# Shaping a minibinder against a mycobacterial thioredoxin family protein

The target was a thioredoxin family protein from Mycobacteriaceae.

Target sequence: MTYTDARPAPQVELLVIAGCPHRTLTEALVRVMLDQLGLGHIAVRTSVIDTPAEALRLGFSGSPTILIDGIDPWLPRRPQPAIACRLYPTTDGLPDRQELAAALHAAAVTTPRRQSPQTA

Starting binder sequence: SLSKAEIRRLIRKSRKAIKKLEKKIKKGEQGKGAKLLVKVVKKHLRELKKAVKKNDKKRAAMFYKALKKGYNIVDKLAN

The predicted pose of the binder on its target:
Amino acid sequence: MTYTDARPAPQVELLVIAGCPHRTLTEALVRVMLDQLGLGHIAVRTSVIDTPAEALRLGFSGSPTILIDGIDPWLPRRPQPAIACRLYPTTDGLPDRQELAAALHAAAVTTPRRQSPQTA
Amino acid sequence: SLSKAEIRRLIRKSRKAIKKLEKKIKKGEQGKGAKLLVKVVKKHLRELKKAVKKNDKKRAAMFYKALKKGYNIVDKLAN
């Protein structure tokens, strides 16, 4: 006997290590992109990854990892879960802003927004 | 290595860009994400200044990189 959990809207999560100086900047970047896409209502949840076991279990590919509906848009071909900093393949080492916006937009159009409860 | 002149130049550019973005926020042209970004970048700017005053080269390098990244985002939103 099991109950199915409903997921009403795209979920955006940040996975970071404690003390990561890029955490708050990445949170702000994701929030800016959401606002620009008209998705200001979408919450961003941040989780701190403290142990190698958590990193392995969650497929954490270094700080910061951004999950959109559980999917890391920049997941390496050979993920290496580690309690470490992550460098994105951009000039500043942060996620590319256009790619982030595209990933968020794609999730919004394929994952229904939170609607009235009668929607299934 | 990172020079004090480069650090001071980034600090000046960052303060200018922040003021421009804050004006847009007051006009309603930017939303809550821009407000959060300004708060974050101001903290990095403050930490960089602290590190330079304490001659803490490791922390100064760390916050210089963070501020440079934040400045680039603020500057694009401000223009």

All structures and effects on binding described here were predicted by a model, and none was measured in a laboratory.

## Helices 2 and 3 of the binder

Round 1 introduced G33E in helix 2, and the variant ranked worse than the starting design. Binder Gly33 had formed a backbone hydrogen bond with target Asp35, whereas with glutamate the model could not place the binder with confidence. A larger, negatively charged side chain probably fitted poorly so near an aspartate. The starting design remained the parent sequence, the best design so far and the basis for the next mutation.

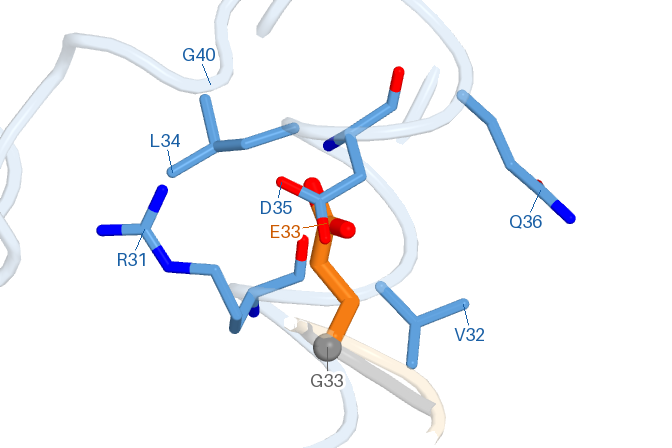
G33E laid onto the parent's pose near target Arg31, Val32 and Asp35, with the old side chain gray, the new one orange and target residues blue. Here and below, any dashes link polar atoms that lie close in one sampled model; the text follows the consensus of the predictions, so the two can differ.

In round 2, K57D in helix 3 left the ranking about the same. Neither lysine nor aspartate made a steady contact with the target, which may be why even a charge reversal mattered so little. The parent sequence kept Lys57.

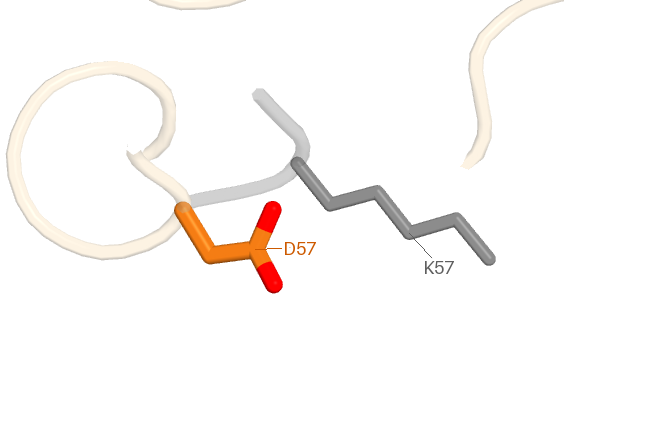
K57D, with no target residue close enough to be drawn.

Round 3 tested G70R in helix 3, which was predicted to diminish binding. Binder Gly70 had only grazed target Leu25, and the arginine variant had no reliable docking arrangement. A long, charged side chain may have been hard to accommodate beside that nonpolar residue. Glycine was retained.

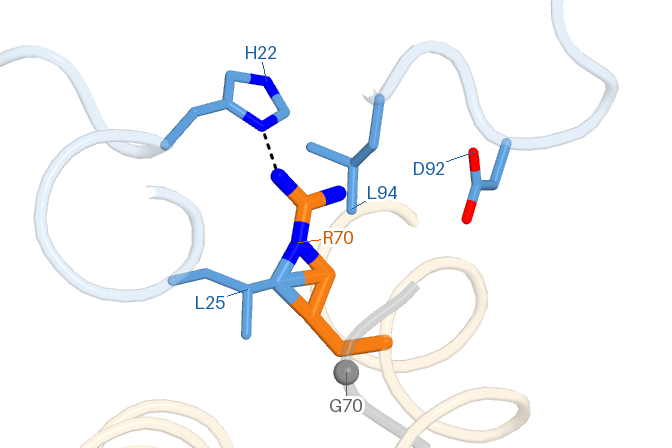
G70R beside target His22, Leu25, Asp92 and Leu94.

The helix 2 mutation L36N, in round 4, was inferior by the score and was set aside. Binder Leu36 had rested against target Ala28, but with asparagine the modelled complex became uncertain. An alanine methyl group offers an amide no hydrogen bonding partner, so the likely cost was a lost hydrophobic contact with nothing to replace it.

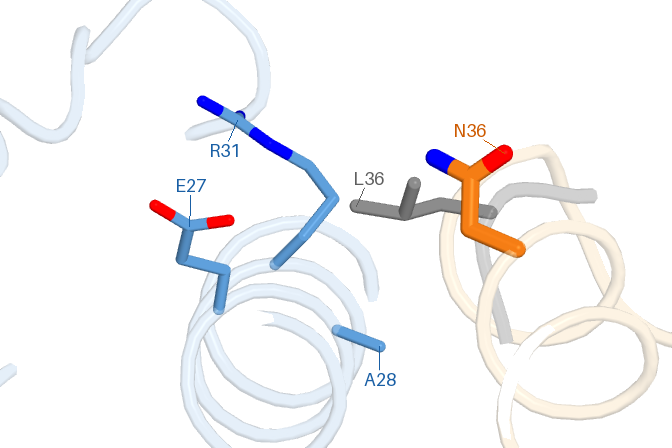
L36N near target Glu27, Ala28 and Arg31.

Round 5 made K69A in helix 3, and the design ranked better. Binder Lys69 had hydrogen bonded to target His22 and lain against His22, Asp92 and Leu94. Alanine gave up the histidine but kept contact with the target loop residues Asp92 and Leu94. Fitting a long lysine here may have cost more than its hydrogen bond returned. K69A entered the parent sequence.

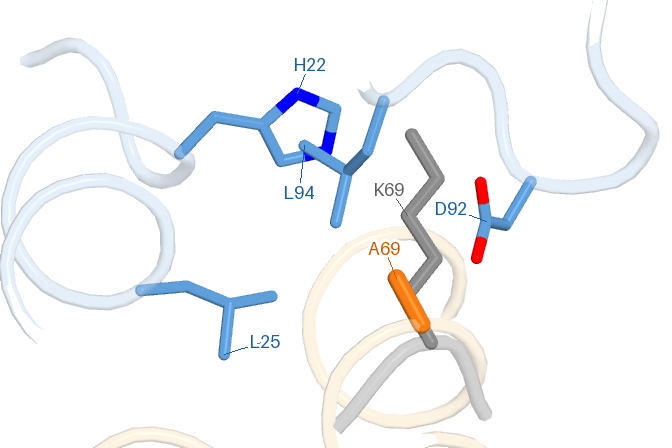
K69A among target His22, Leu25, Asp92 and Leu94.

## Along the target helix

In round 6, K32M in helix 2 was expected to reduce affinity, and it was not kept. Binder Lys32 had brushed target Asp35 and Gly40, while methionine made similarly faint contact with target Arg31 and Asp35. These marginal contacts did not explain the result, although removing a positive charge near the aspartate may have contributed.

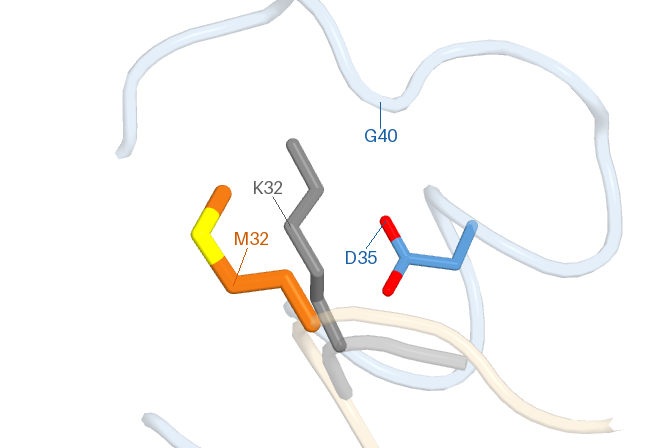
K32M near target Asp35 and Gly40.

Round 7 brought L77I in helix 3, which was superior by the score. Both leucine and isoleucine sat against target Val32, so no new partner accounted for the gain. The two are equal in size, but isoleucine branches nearer the backbone, and that shape perhaps suited the site better. The parent sequence now carried K69A and L77I.

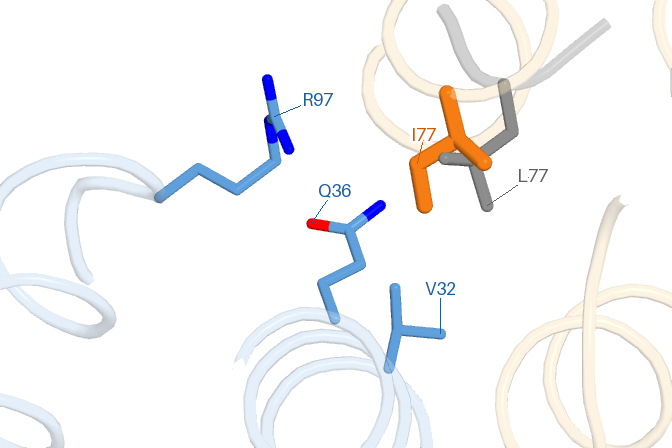
L77I beside target Val32, Gln36 and Arg97.

With I73S in helix 3, the design in round 8 was far less likely to bind, by the model. Binder Ile73 had nestled against target Leu25 and Leu29, and the serine variant could not be docked reliably. A small hydroxyl side chain cannot cover leucines as isoleucine does, so the mutation probably removed a central piece of the hydrophobic interface. Ile73 stayed.

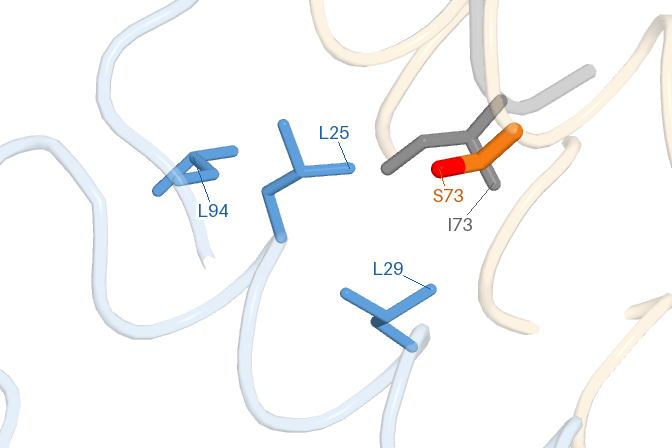
I73S facing target Leu25, Leu29 and Leu94.

Round 9 tried V40G in helix 2, and it ranked far worse. Binder Val40 had covered target Thr24 and Leu25, whereas glycine scarcely reached Thr24. Elsewhere, binder His44 gained a hydrogen bond to the backbone of target Pro21 and a contact with target Leu25, while binder Leu37 lost its contact with target Val32. The new interactions apparently could not make up for the missing packing, and glycine may also have loosened the helix. The mutation was dropped.

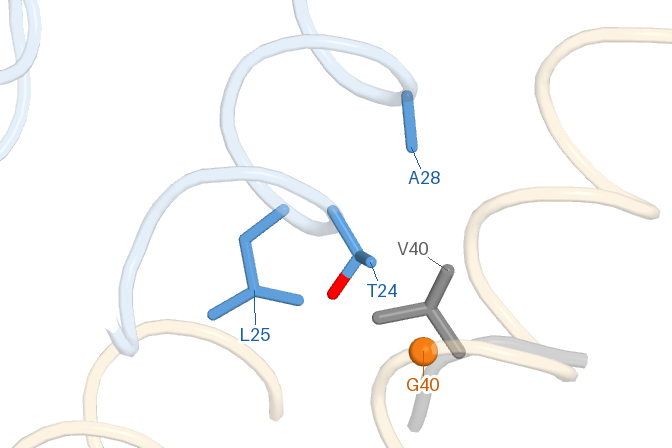
V40G opposite target Thr24, Leu25 and Ala28.

## The binder loop before helix 2

In round 10, the loop mutation G31I was predicted to diminish binding sharply. Binder Gly31 had made only glancing contact with target Asp35, yet isoleucine left the binder's placement in doubt. Glycine can adopt backbone angles that are unfavorable for isoleucine, so the trouble may have lain in the shape of the turn or in crowding. The parent sequence was unchanged.

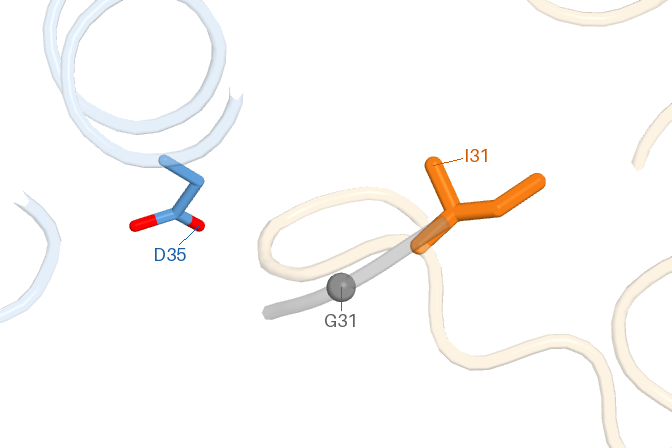
G31I near target Asp35.

Round 11 changed the neighboring loop position with Q30K, which ranked worse. Binder Gln30 had lightly touched target Gln36, and lysine found no lasting partner. The loss of so slight a contact gave little basis for explaining the decline. Glutamine was kept.

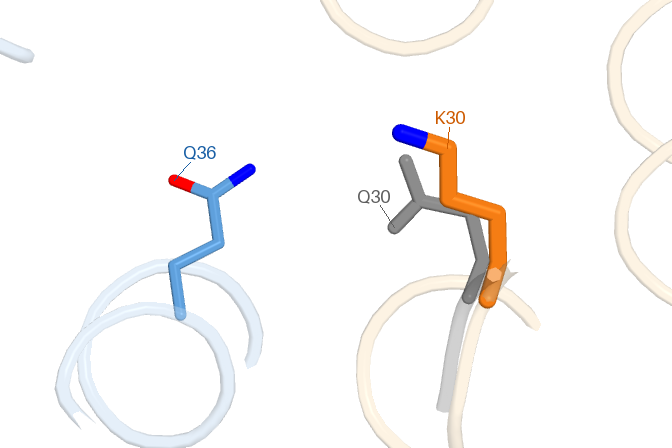
Q30K near target Gln36.

## The contact face of helix 3

The mutation in round 12, A69I, was far inferior by the score. Binder Ala69 had lain against target Asp92 and Leu94, and isoleucine kept both while reaching target Leu25. Binder His44 also gained contact with that leucine, but binder Ile73 lost it. The added bulk plausibly disturbed a better packing arrangement, a reminder that more contacts need not mean a better fit. Alanine remained in the parent sequence.

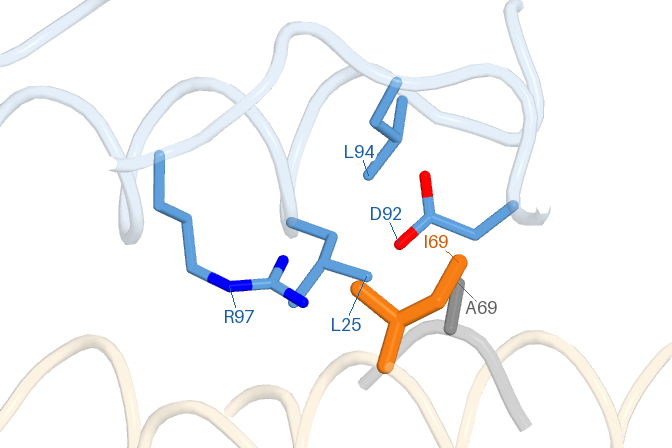
A69I among target Leu25, Asp92, Leu94 and Arg97.

Round 13 tested I77F, which was expected to reduce affinity. Binder Ile77 had contacted target Val32, and phenylalanine extended this to target Gln36. Since isoleucine had outranked both leucine and the larger aromatic ring, shape seemed to matter more here than added nonpolar surface. Ile77 was retained.

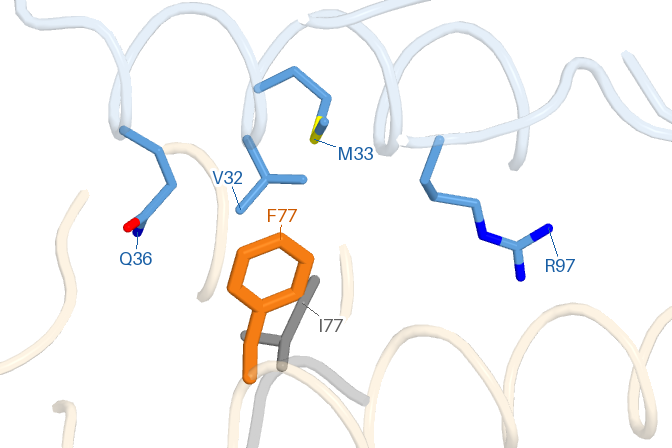
I77F beside target Val32, Met33, Gln36 and Arg97.

In round 14, K76D was predicted to boost binding. Binder Lys76 had sat at the edge of contact with target Arg97, placing positive charges near each other. Aspartate formed a salt bridge with that arginine, probably turning a repulsion into an attraction. The same substitution had made no appreciable difference at binder position 57, where it lacked a target partner. K76D was carried forward.

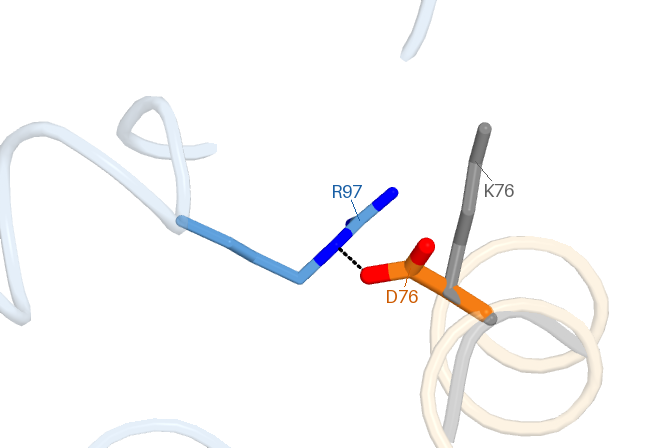
K76D beside target Arg97.

Round 15 introduced A66L, making the design more likely to bind, by the model. Binder Ala66 had only just reached target Leu25. Leucine instead settled against target Pro21 and His22, and binder Met62 regained a contact with Pro21 that it had made in the starting design. The longer nonpolar side chain appeared to fill available space next to the proline and histidine rings. A66L joined the parent sequence.

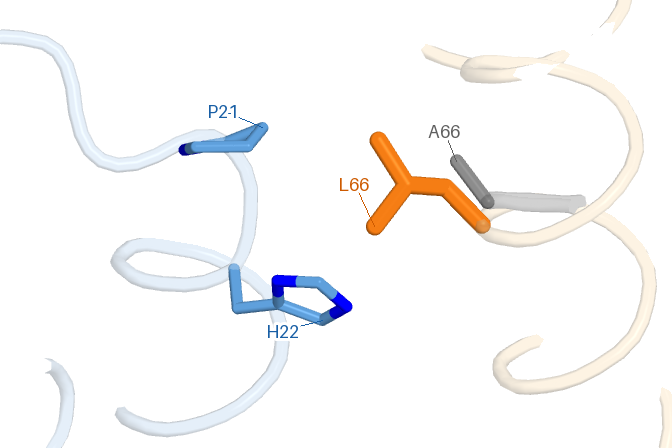
A66L next to target Pro21 and His22.

## Around target Asp35, Ala28 and Leu94

Round 16 applied G33E to the updated parent sequence, and the variant ranked far worse. Binder Gly33 had still made its backbone hydrogen bond to target Asp35, and glutamate again gave no trustworthy model of the complex. The changes in helix 3 had apparently done nothing to relieve crowding or charge repulsion at this point in helix 2. Glycine stayed.

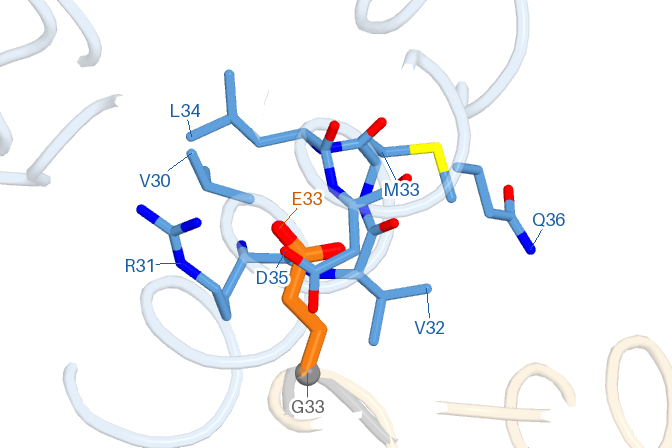
G33E laid onto the parent's pose near target Arg31, Val32, Asp35 and Gln36.

In round 17, L37Y in helix 2 was expected to reduce affinity greatly. Binder Leu37 had fitted against target Ala28 and Val32, but with tyrosine the binder's position became unclear. A rigid ring tipped with a hydroxyl was probably too large or too polar for this aliphatic patch. The parent sequence kept leucine.

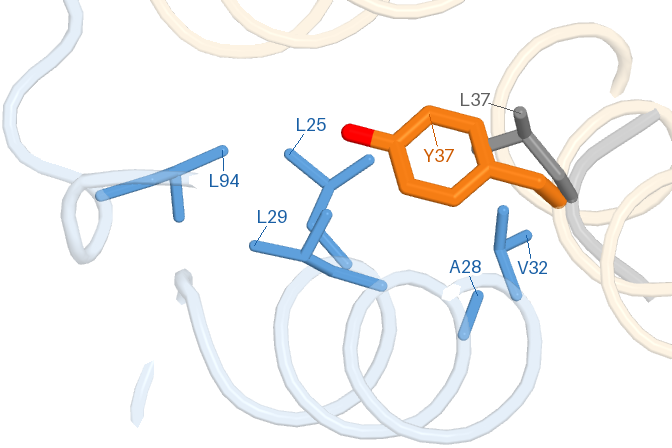
L37Y among target Leu25, Ala28, Leu29, Val32 and Leu94.

Round 18 made A69L in helix 3, which was inferior by the score and was not adopted. Binder Ala69 had contacted target Asp92 and Leu94, while leucine kept only Leu94. Alanine had now outranked lysine, isoleucine and leucine, each in its own round, suggesting that space here was limited for charged and nonpolar side chains alike.

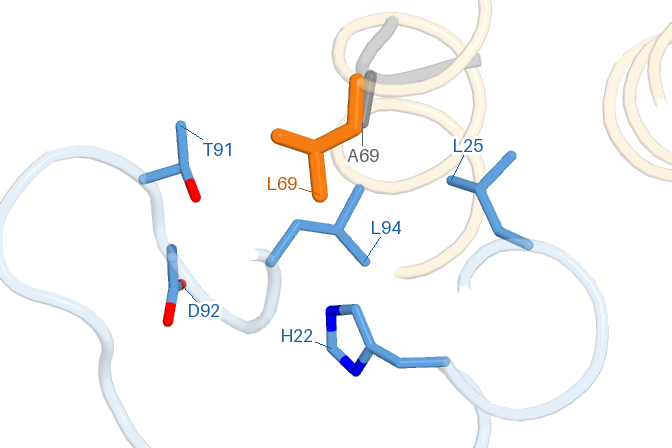
A69L near target His22, Leu25, Thr91, Asp92 and Leu94.

## The interface as a whole

The best design combined A66L, K69A, K76D and L77I, all in helix 3. It ranked far better than the starting design, and its interface was predicted with confidence.

Final binder sequence: SLSKAEIRRLIRKSRKAIKKLEKKIKKGEQGKGAKLLVKVVKKHLRELKKAVKKNDKKRAAMFYKLLKAGYNIVDDIAN

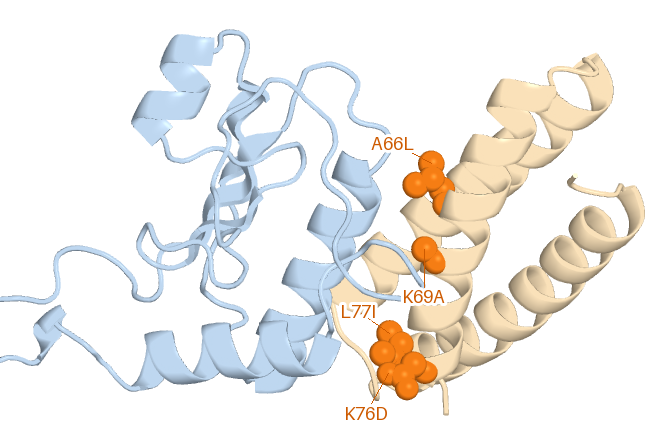
The whole final complex, with the target pale blue, the binder pale orange and the side chains that differ from the start shown as orange spheres.

The predictions favored a binder that covered the target helix with aliphatic side chains. From binder helix 2, Leu36 met target Ala28, Leu37 met target Ala28 and Val32, and Val40 met target Thr24 and Leu25. From binder helix 3, Ile73 lay against target Leu25, Leu29 and Arg97, and Ile77 against target Val32. Binder Met62 and Leu66 extended the nonpolar surface over target Pro21, with Leu66 also reaching target His22.

Around that core, the predictions favored an acidic residue at binder position 76 to pair with target Arg97, a small alanine at 69 against target Asp92 and Leu94, and glycine at 33 where the backbone approached target Asp35.

They disfavored polar replacements at binder positions 36 and 73, removal of the side chain at 40, aromatic rings at 37 and 77, and long or branched residues at 69. They also argued against putting large side chains in place of binder Gly31, Gly33 or Gly70 and, for less clear reasons, against Q30K and K32M at the rim.